Design review of a minibinder against a DUF1018 protein

The target was a DUF1018 domain-containing protein from Flavobacteriales.

Target sequence: MKHSAQLHKKLYSLYKEKGLTDDRRELVLNFTDGRTNNSSELSTNEIISFISLLAGEKPKKKSPELNVKKLFHLCHLYGWKKFDAEKNKNVVDTEHLNEWLIKYGKYHKQLNDHTQQEINKVTVQFEMVVNKLLKAI

Starting binder: SFSNFLKGFSKEEKKEKRKERKKEIKELKKEIKELFKKPSKESKIKLVQIGLIMQVDGYATLDEAIEILLEVKNN

Co-folded model of the target and the binder:
């Protein structure tokens, strides 16, 4: 039985709007009491109920969008990326980035623990390290 | 640094970790050598990637990574 593509589109739009994209499989698993982590296995009535539930959620407070675009661009360009089979594309290797930020970054903490001003500073720091390597080769 | 990574390991464990490090640097040097054979914008980017990875995996500081790159380049 075909589920409406419109319902799945709305669901994914809600994940993005509420900042829940990375949590989506856990949320589906919890909604179904452990039955599945895959929204494609939900019935039409279940998807509607789940959309209704997510529409009432406040945006995830963990990070109103930090601007990491320049830092992530540098990571992609200079190799801190890994293949994400679910997305069929390379994404930033946050494990390596976080190790660098903790060991060598000015603030010695994970990415998500930085303020926007601190992100700007470690981005400059990372760029300086890359430039030093480029000059040497 | 790799020295800090080793803190808390026994003498025997430190010896094993140093052997692993040496083997891994040797493998990276092979890749670095191949990248210097055909210089390009892409090979330059990959060489920077290797320098960054050496720092994070504890093989080298930035200065040591630069030293390794130059050693392979000049030989």
């Amino acid at each position: 039985m075909k589920h409406s593509a419109q319902l799945h589109k709305k669901l994914y739009s809600l994940y993005k709007e509420k900042g829940l994209t990375d949590d989506r499989r856990e949320l589906v698993l919890n909604f179904t009491d452990g039955r599945t982590n895959n929204s494609s296995e939900l019935s039409t009535n279940e998807i509607i109920s789940f959309i209704s539930l997510l529409a009432g959620e406040k945006p995830k407070k963990k990070s109103p969008e930090l601007n990491v675009k320049k830092l992530f661009h540098l990571c992609h360009l200079y190799g801190w990326k890994k293949f994400d089979a679910e997305k069929n594309k390379n994404v930033v290797d946050t494990e390596h980035l976080n190790e660098w930020l903790i060991k060598y970054g000015k603030y010695h903490k994970q990415l998500n623990d930085h303020t926007q001003q601190e992100i700007n500073k470690v981005t400059v720091q990372f760029e300086m390290v890359v430039n030093k390597l480029l000059k040497a080769i | 640094s790799f020295s800090n990574f080793l803190k808390g390991f026994s003498k025997e464990e430190k010896k094993e970790k140093r052997k692993e490090r040496k083997k891994e640097i040797k493998e990276l040097k092979k890749e670095i050598k191949e990248l210097f054979k055909k210089p390009s914008k892409e090979s330059k980017i990959k060489l920077v990637q290797i320098g960054l990875i050496m720092q994070v995996d504890g093989y080298a500081t930035l200065d040591e990574a630069i030293e390794i790159l130059l050693e392979v380049k000049n030989n």

All structures and effects on binding described here were computed predictions, not measurements.

The first candidate combined L47Y in helix 3, where leucine rested on target Ile137, with A60W in a loop grazing target Tyr104. For binding, the pair was predicted to be detrimental. No reliable pose emerged; either aromatic ring may have been too bulky.

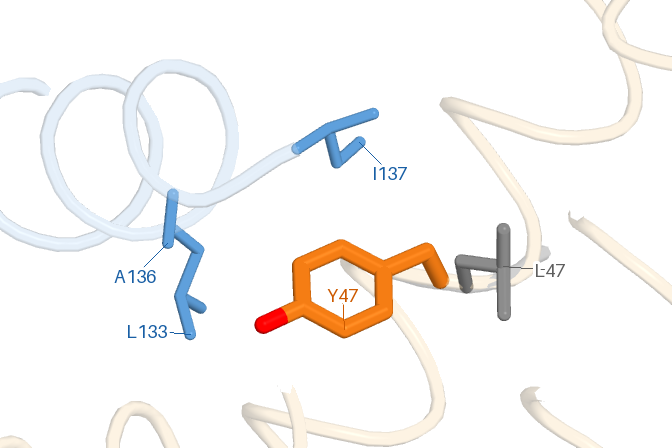
L47Y near target Leu133, Ala136 and Ile137, with the old side chain gray, the new orange and target residues blue. In every panel, a dashed line is a polar contact in that particular model; a bond that most other predictions lack is treated as absent in the text.

Y59N replaced a loop tyrosine that had no lasting target contact. Carrying it, the binder was predicted to bind better than the start, and it became the baseline. Asn59 hydrogen-bonded to target Lys103, while binder Gln55 and Ala60 gained bonds to target Trp100 and Tyr104, respectively. The smaller polar residue probably let the loop settle, outweighing a lost bond from binder Lys73 to target Ile137.

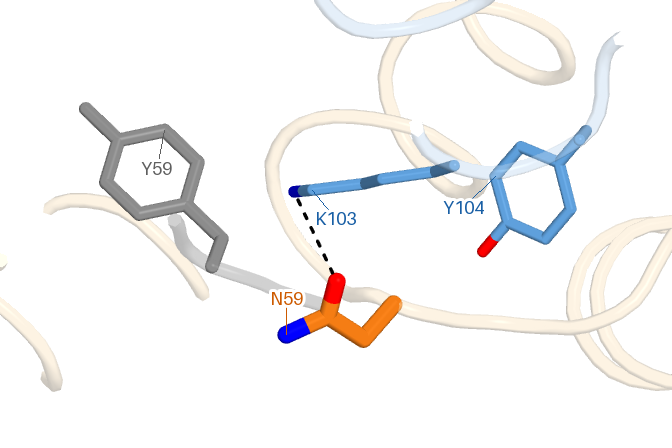
Y59N beside target Lys103 and Tyr104.

Q49A shortened a helix 3 glutamine touching target Gly79, and L62D replaced a helix 4 leucine lying against target Val129, Lys132 and Leu133. This candidate was flagged as probably far looser than the baseline. It had no dependable pose, plausibly because a charge suited that largely nonpolar patch poorly, though either mutation could have contributed.

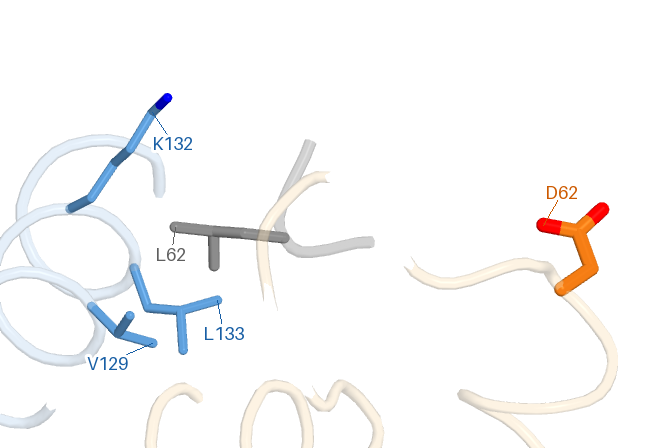
L62D overlaid on the earlier pose, with target Val129, Lys132 and Leu133.

V56Q altered a helix 3 valine nestled among target Trp80, His96, Glu99 and Trp100. The variant's predicted affinity sank below the baseline. Glutamine hydrogen-bonded to Glu99 and the His96 backbone but lost Trp100, suggesting that polar bonds could not replace the valine's compact packing.

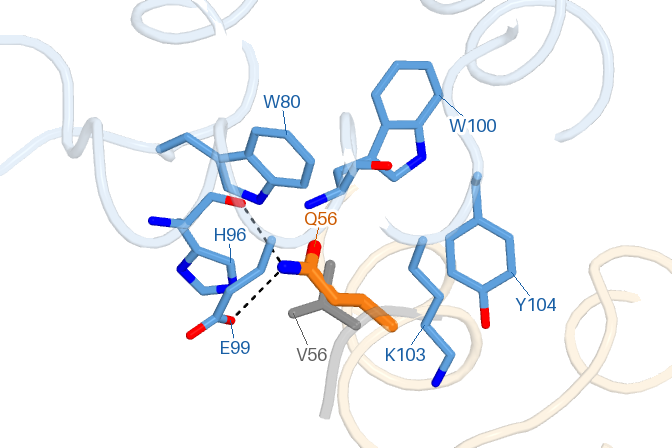
V56Q among target Trp80, His96, Glu99 and Trp100.

E34K, off the interface in helix 2, came with Q55M in helix 3, where glutamine bonded to target Trp100 and leaned on Tyr104. The change seemed to help in the model, and both mutations entered the baseline. Met55 gave up the Trp100 bond, kept Tyr104 and reached target Val129. Added hydrophobic contact was a plausible cause, but this candidate did not separate the mutations.

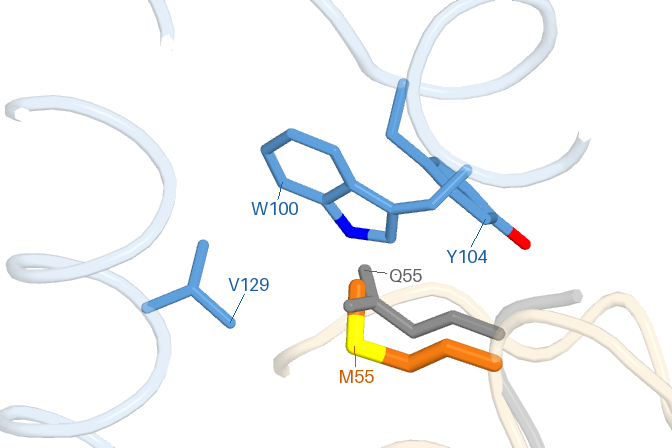
Q55M with target Trp100, Tyr104 and Val129.

R18E, away from the target in helix 2, accompanied Q49A, whose glutamine now touched target Tyr78 and Gly79 and bonded to the Leu77 backbone. The computed effect on binding was beneficial, and both were carried forward. Ala49 touched only Tyr78, while binder Leu69 and Lys73 regained target Ile137 and binder Asp63 lost a salt bridge to target Lys132. These exchanges did not clearly explain the gain, but the result pointed to L62D as the earlier pair's problem.

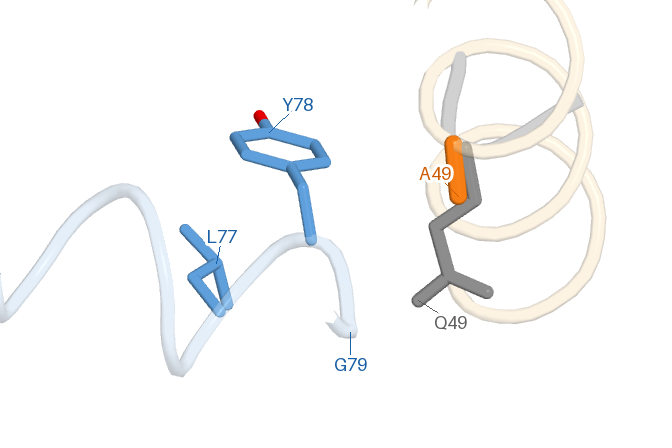
Q49A beside target Leu77, Tyr78 and Gly79.

V48N changed a helix 3 valine surrounded by target Tyr78, Val130, Leu133 and Leu134, while L62F enlarged the leucine on the Val129 patch. With both, the binder was expected to bind far worse than the baseline. No convincing pose remained. A buried amide, an oversized ring or both could have been responsible.

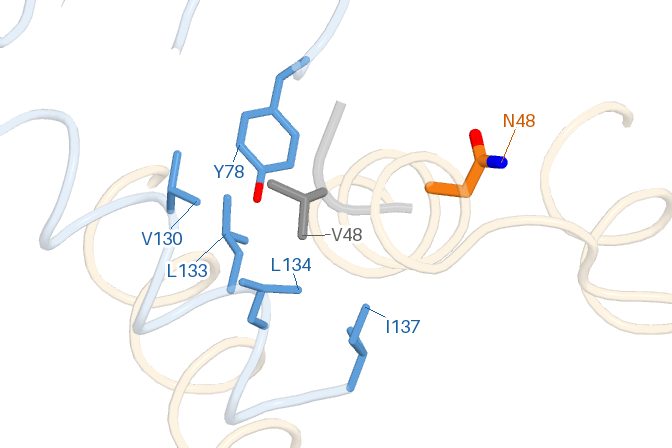
V48N overlaid on the earlier pose, with target Tyr78, Val130, Leu133 and Leu134.

A49E replaced the alanine on target Tyr78, and L69Q the helix 4 leucine on target Ile137. Predicted binding was indistinguishable from the baseline, and neither was kept. Glu49 touched target Tyr78 and Gly79, and Gln69 still met Ile137, suggesting that both sites were exposed enough for polar groups.

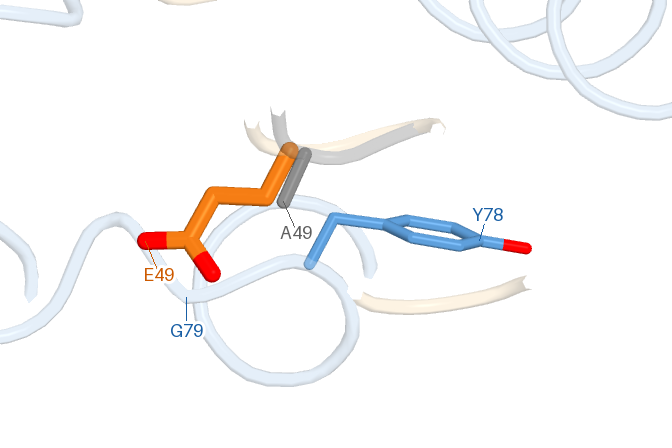
A49E beside target Tyr78 and Gly79.

K14R exchanged a helix 2 lysine with no stable target contact. Computed affinity stayed level with the baseline, which retained lysine. Arginine found no partner either, as suited a conservative swap outside the interface.

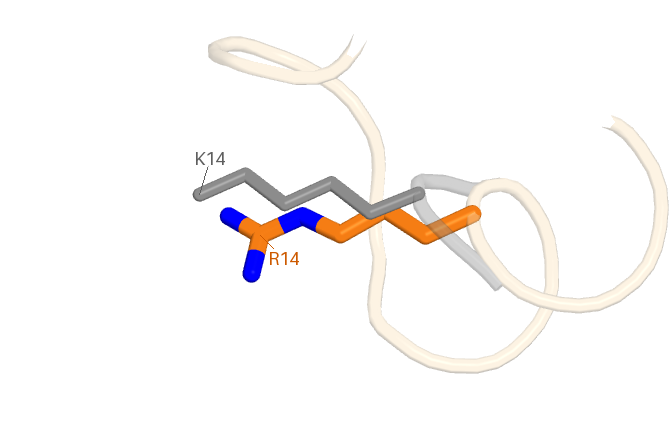
K14R, with no target residue close enough to draw.

M55F replaced the methionine spanning target Tyr104 and Val129. The change seemed to hurt modelled binding badly. Phenylalanine kept both contacts, but binder Leu52 lost target Trp80 and Phe126, and binder Val56 lost target His96. The rigid ring may have pushed its neighbors out of place.

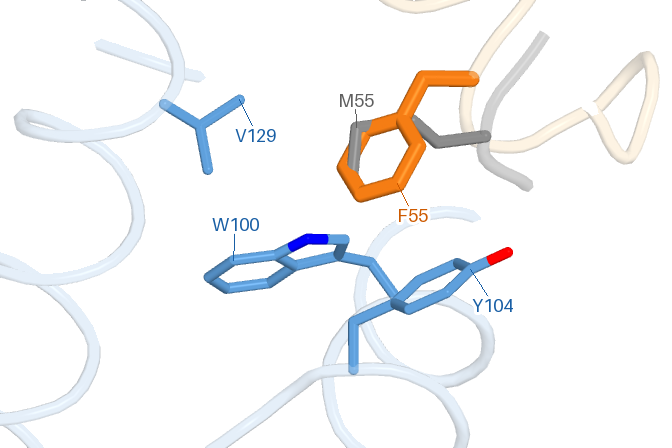
M55F with target Trp100, Tyr104 and Val129.

T61D altered a loop threonine skimming target Tyr104, and L62T the leucine on target Val129, Lys132 and Leu133. As far as binding went, the pair was predicted to be strongly detrimental. The binder could not be placed reliably. Threonine may have covered too little of the patch, though the new charge could also have mattered.

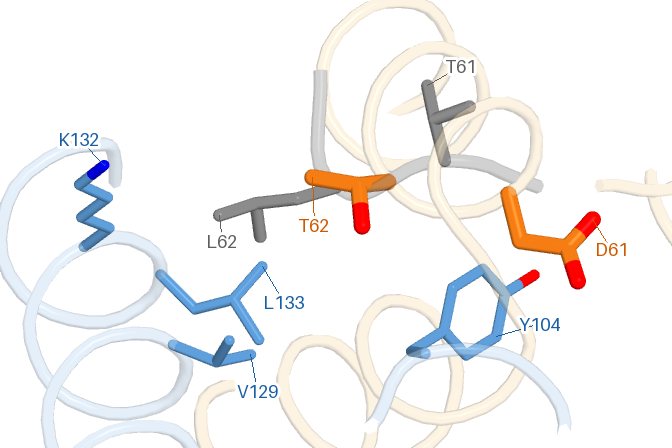
L62T and T61D overlaid on the earlier pose, with target Tyr104, Val129, Lys132 and Leu133.

F36M in helix 2 and I66Q in helix 4 changed residues resting on target Ile137 and Ala136, respectively. Carrying them, the binder was predicted to bind much worse than the baseline. Its pose was uncertain; the original side chains perhaps supported the binder's fold as well as the interface.

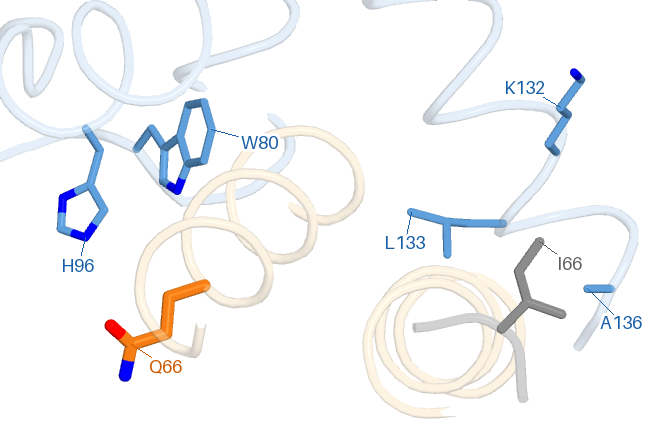
I66Q overlaid on the earlier pose, with target residues including Lys132, Leu133 and Ala136.

G51V added a side chain where helix 3 just brushed target Leu133, and M55I replaced the methionine on target Tyr104 and Val129. The pair was flagged as probably far looser than the baseline. Val51 met Leu133, but Ile55 missed Val129, and binder Val56 and Asp57 lost target His96. Two beta-branched residues a turn apart may have crowded this face.

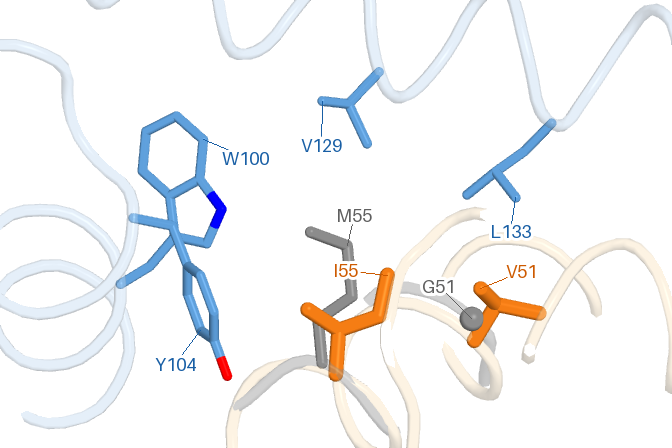
M55I and G51V with target Trp100, Tyr104, Val129 and Leu133.

K44M changed a helix 3 lysine touching target Ile137, alongside L62D at the leucine on the Val129 patch. Predicted affinity fell far below the baseline. Met44 kept Ile137, but Asp62 held no contact and the binder shifted, again suggesting that the patch needed a hydrophobic partner.

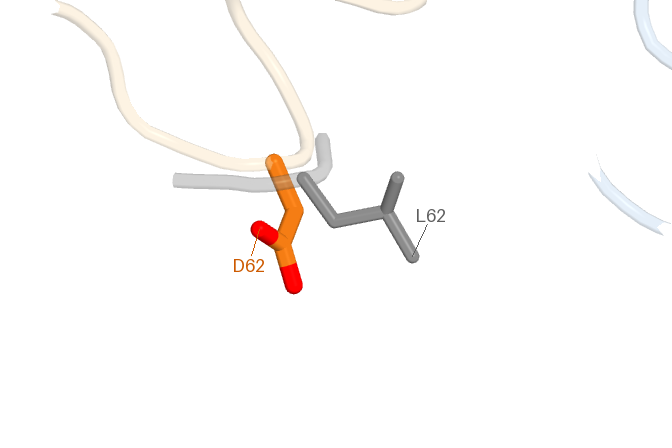
L62D, with the old binder overlaid on the new pose.

L52W enlarged a helix 3 leucine seated among target Tyr78, Trp80, Phe126 and Leu133. The mutation appeared to hurt predicted binding severely. Tryptophan reached target Trp100, Val129 and Val130 but left Tyr78 and Leu133, and binder Val48 and Ala49 also lost packing. The ring was probably too large for the helix to sit as before.

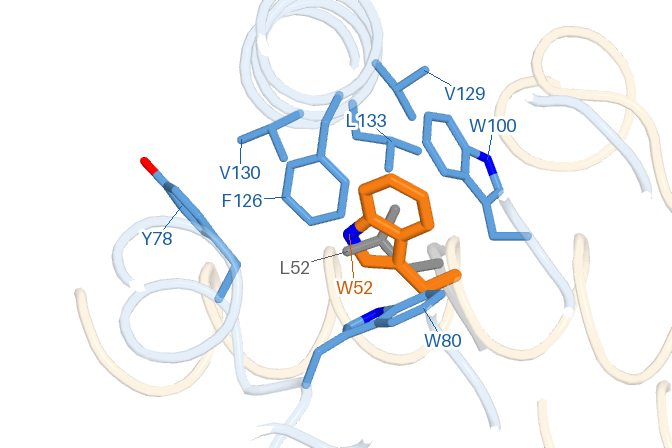
L52W among target Tyr78, Trp80, Trp100, Phe126 and Leu133.

M55Q restored the starting glutamine where methionine lay on target Tyr104 and Val129. For binding, the reversion was computed to be highly detrimental. Gln55 made no lasting contact, and the binder moved, drawing its Ile45, Ala49 and Leu52 off target Tyr78. This isolated methionine's value in this baseline, probably as a side chain at once nonpolar, unbranched and flexible.

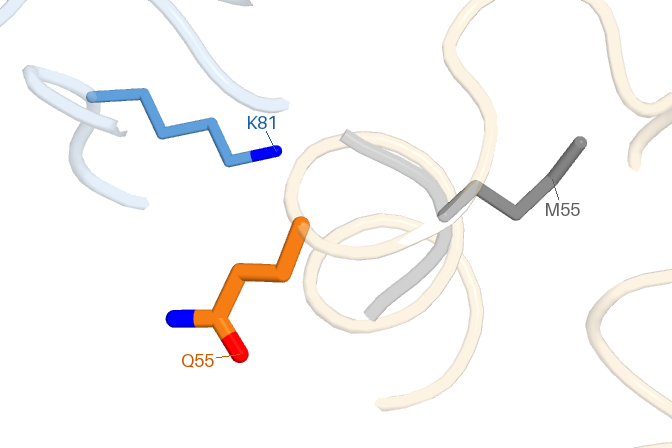
M55Q with target Lys81, the old binder overlaid on the new pose.

N59T replaced the loop asparagine bonded to target Lys103. With threonine, the binder was expected to bind like the baseline, so asparagine stayed. The bond vanished, while binder Ile66, Leu69 and Leu70 gained packing. The earlier benefit here may therefore have owed more to removing tyrosine than to that bond.

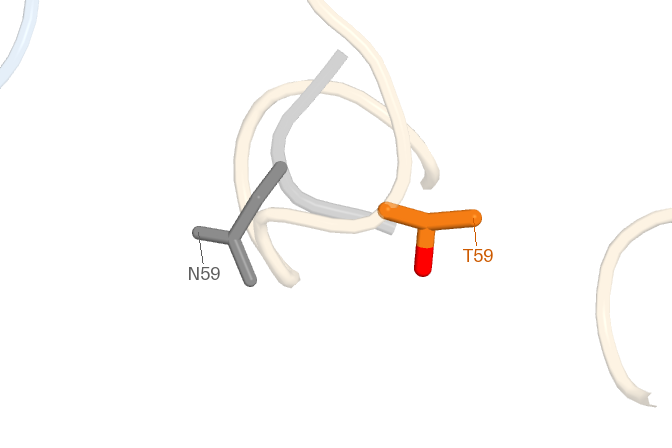
N59T, with the old binder overlaid on the new pose.

A60T changed the loop alanine whose backbone bonded to target Tyr104, and L69P the leucine on target Ile137. The prediction flagged this candidate as much looser than the baseline. The binder shifted, leaving Thr60 grazing target Lys81 and Pro69 without a partner. Proline probably disrupted helix 4, although threonine's share was unresolved.

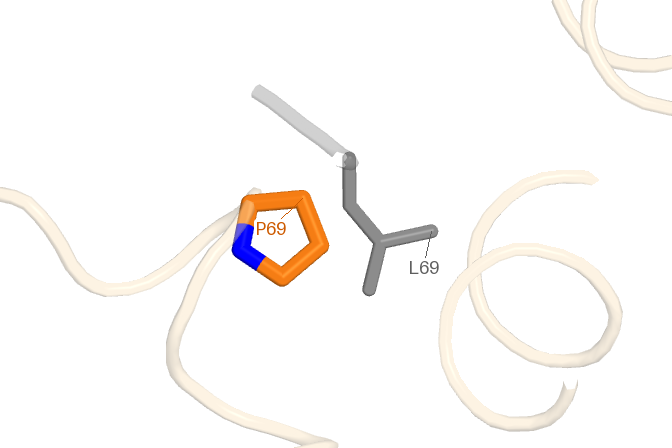
L69P, with the old binder overlaid on the new pose.

The best design carried R18E, E34K, Q49A, Q55M and Y59N. Its interface was modelled confidently, and it was predicted to bind far better than the start.

Final binder: SFSNFLKGFSKEEKKEKEKERKKEIKELKKEIKKLFKKPSKESKIKLVAIGLIMMVDGNATLDEAIEILLEVKNN

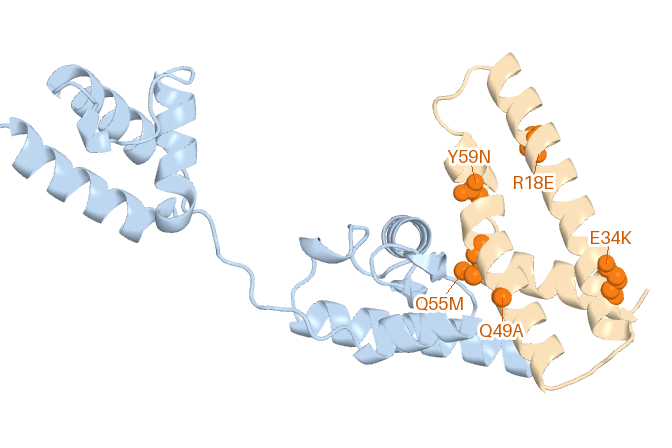
The final complex, with the target pale blue, the binder pale orange and side chains that differ from the start as orange spheres.

The predictions favored closely fitted aliphatic side chains at the center of the interface. Binder Val48 and Leu52 covered the target surface around Tyr78, Trp80 and Leu133, flexible Met55 spanned target Tyr104 and Val129, compact Val56 met target Trp80 and Trp100, and Leu62 lay on target Val129, Lys132 and Leu133. Single mutations supported the choices at 52, 55 and 56, whereas the evidence for 48 and 62 came from pairs. Binder Phe36, Leu47 and Ile66 packed around the target's last residues and looked worth preserving, also on paired evidence.

The edges allowed more freedom, with alanine or glutamate at binder position 49, a small polar residue at 59, and leucine or glutamine at 69. The predictions argued against aromatic bulk or polar replacements in the center, even when these added contacts or hydrogen bonds, and probably against proline in helix 4.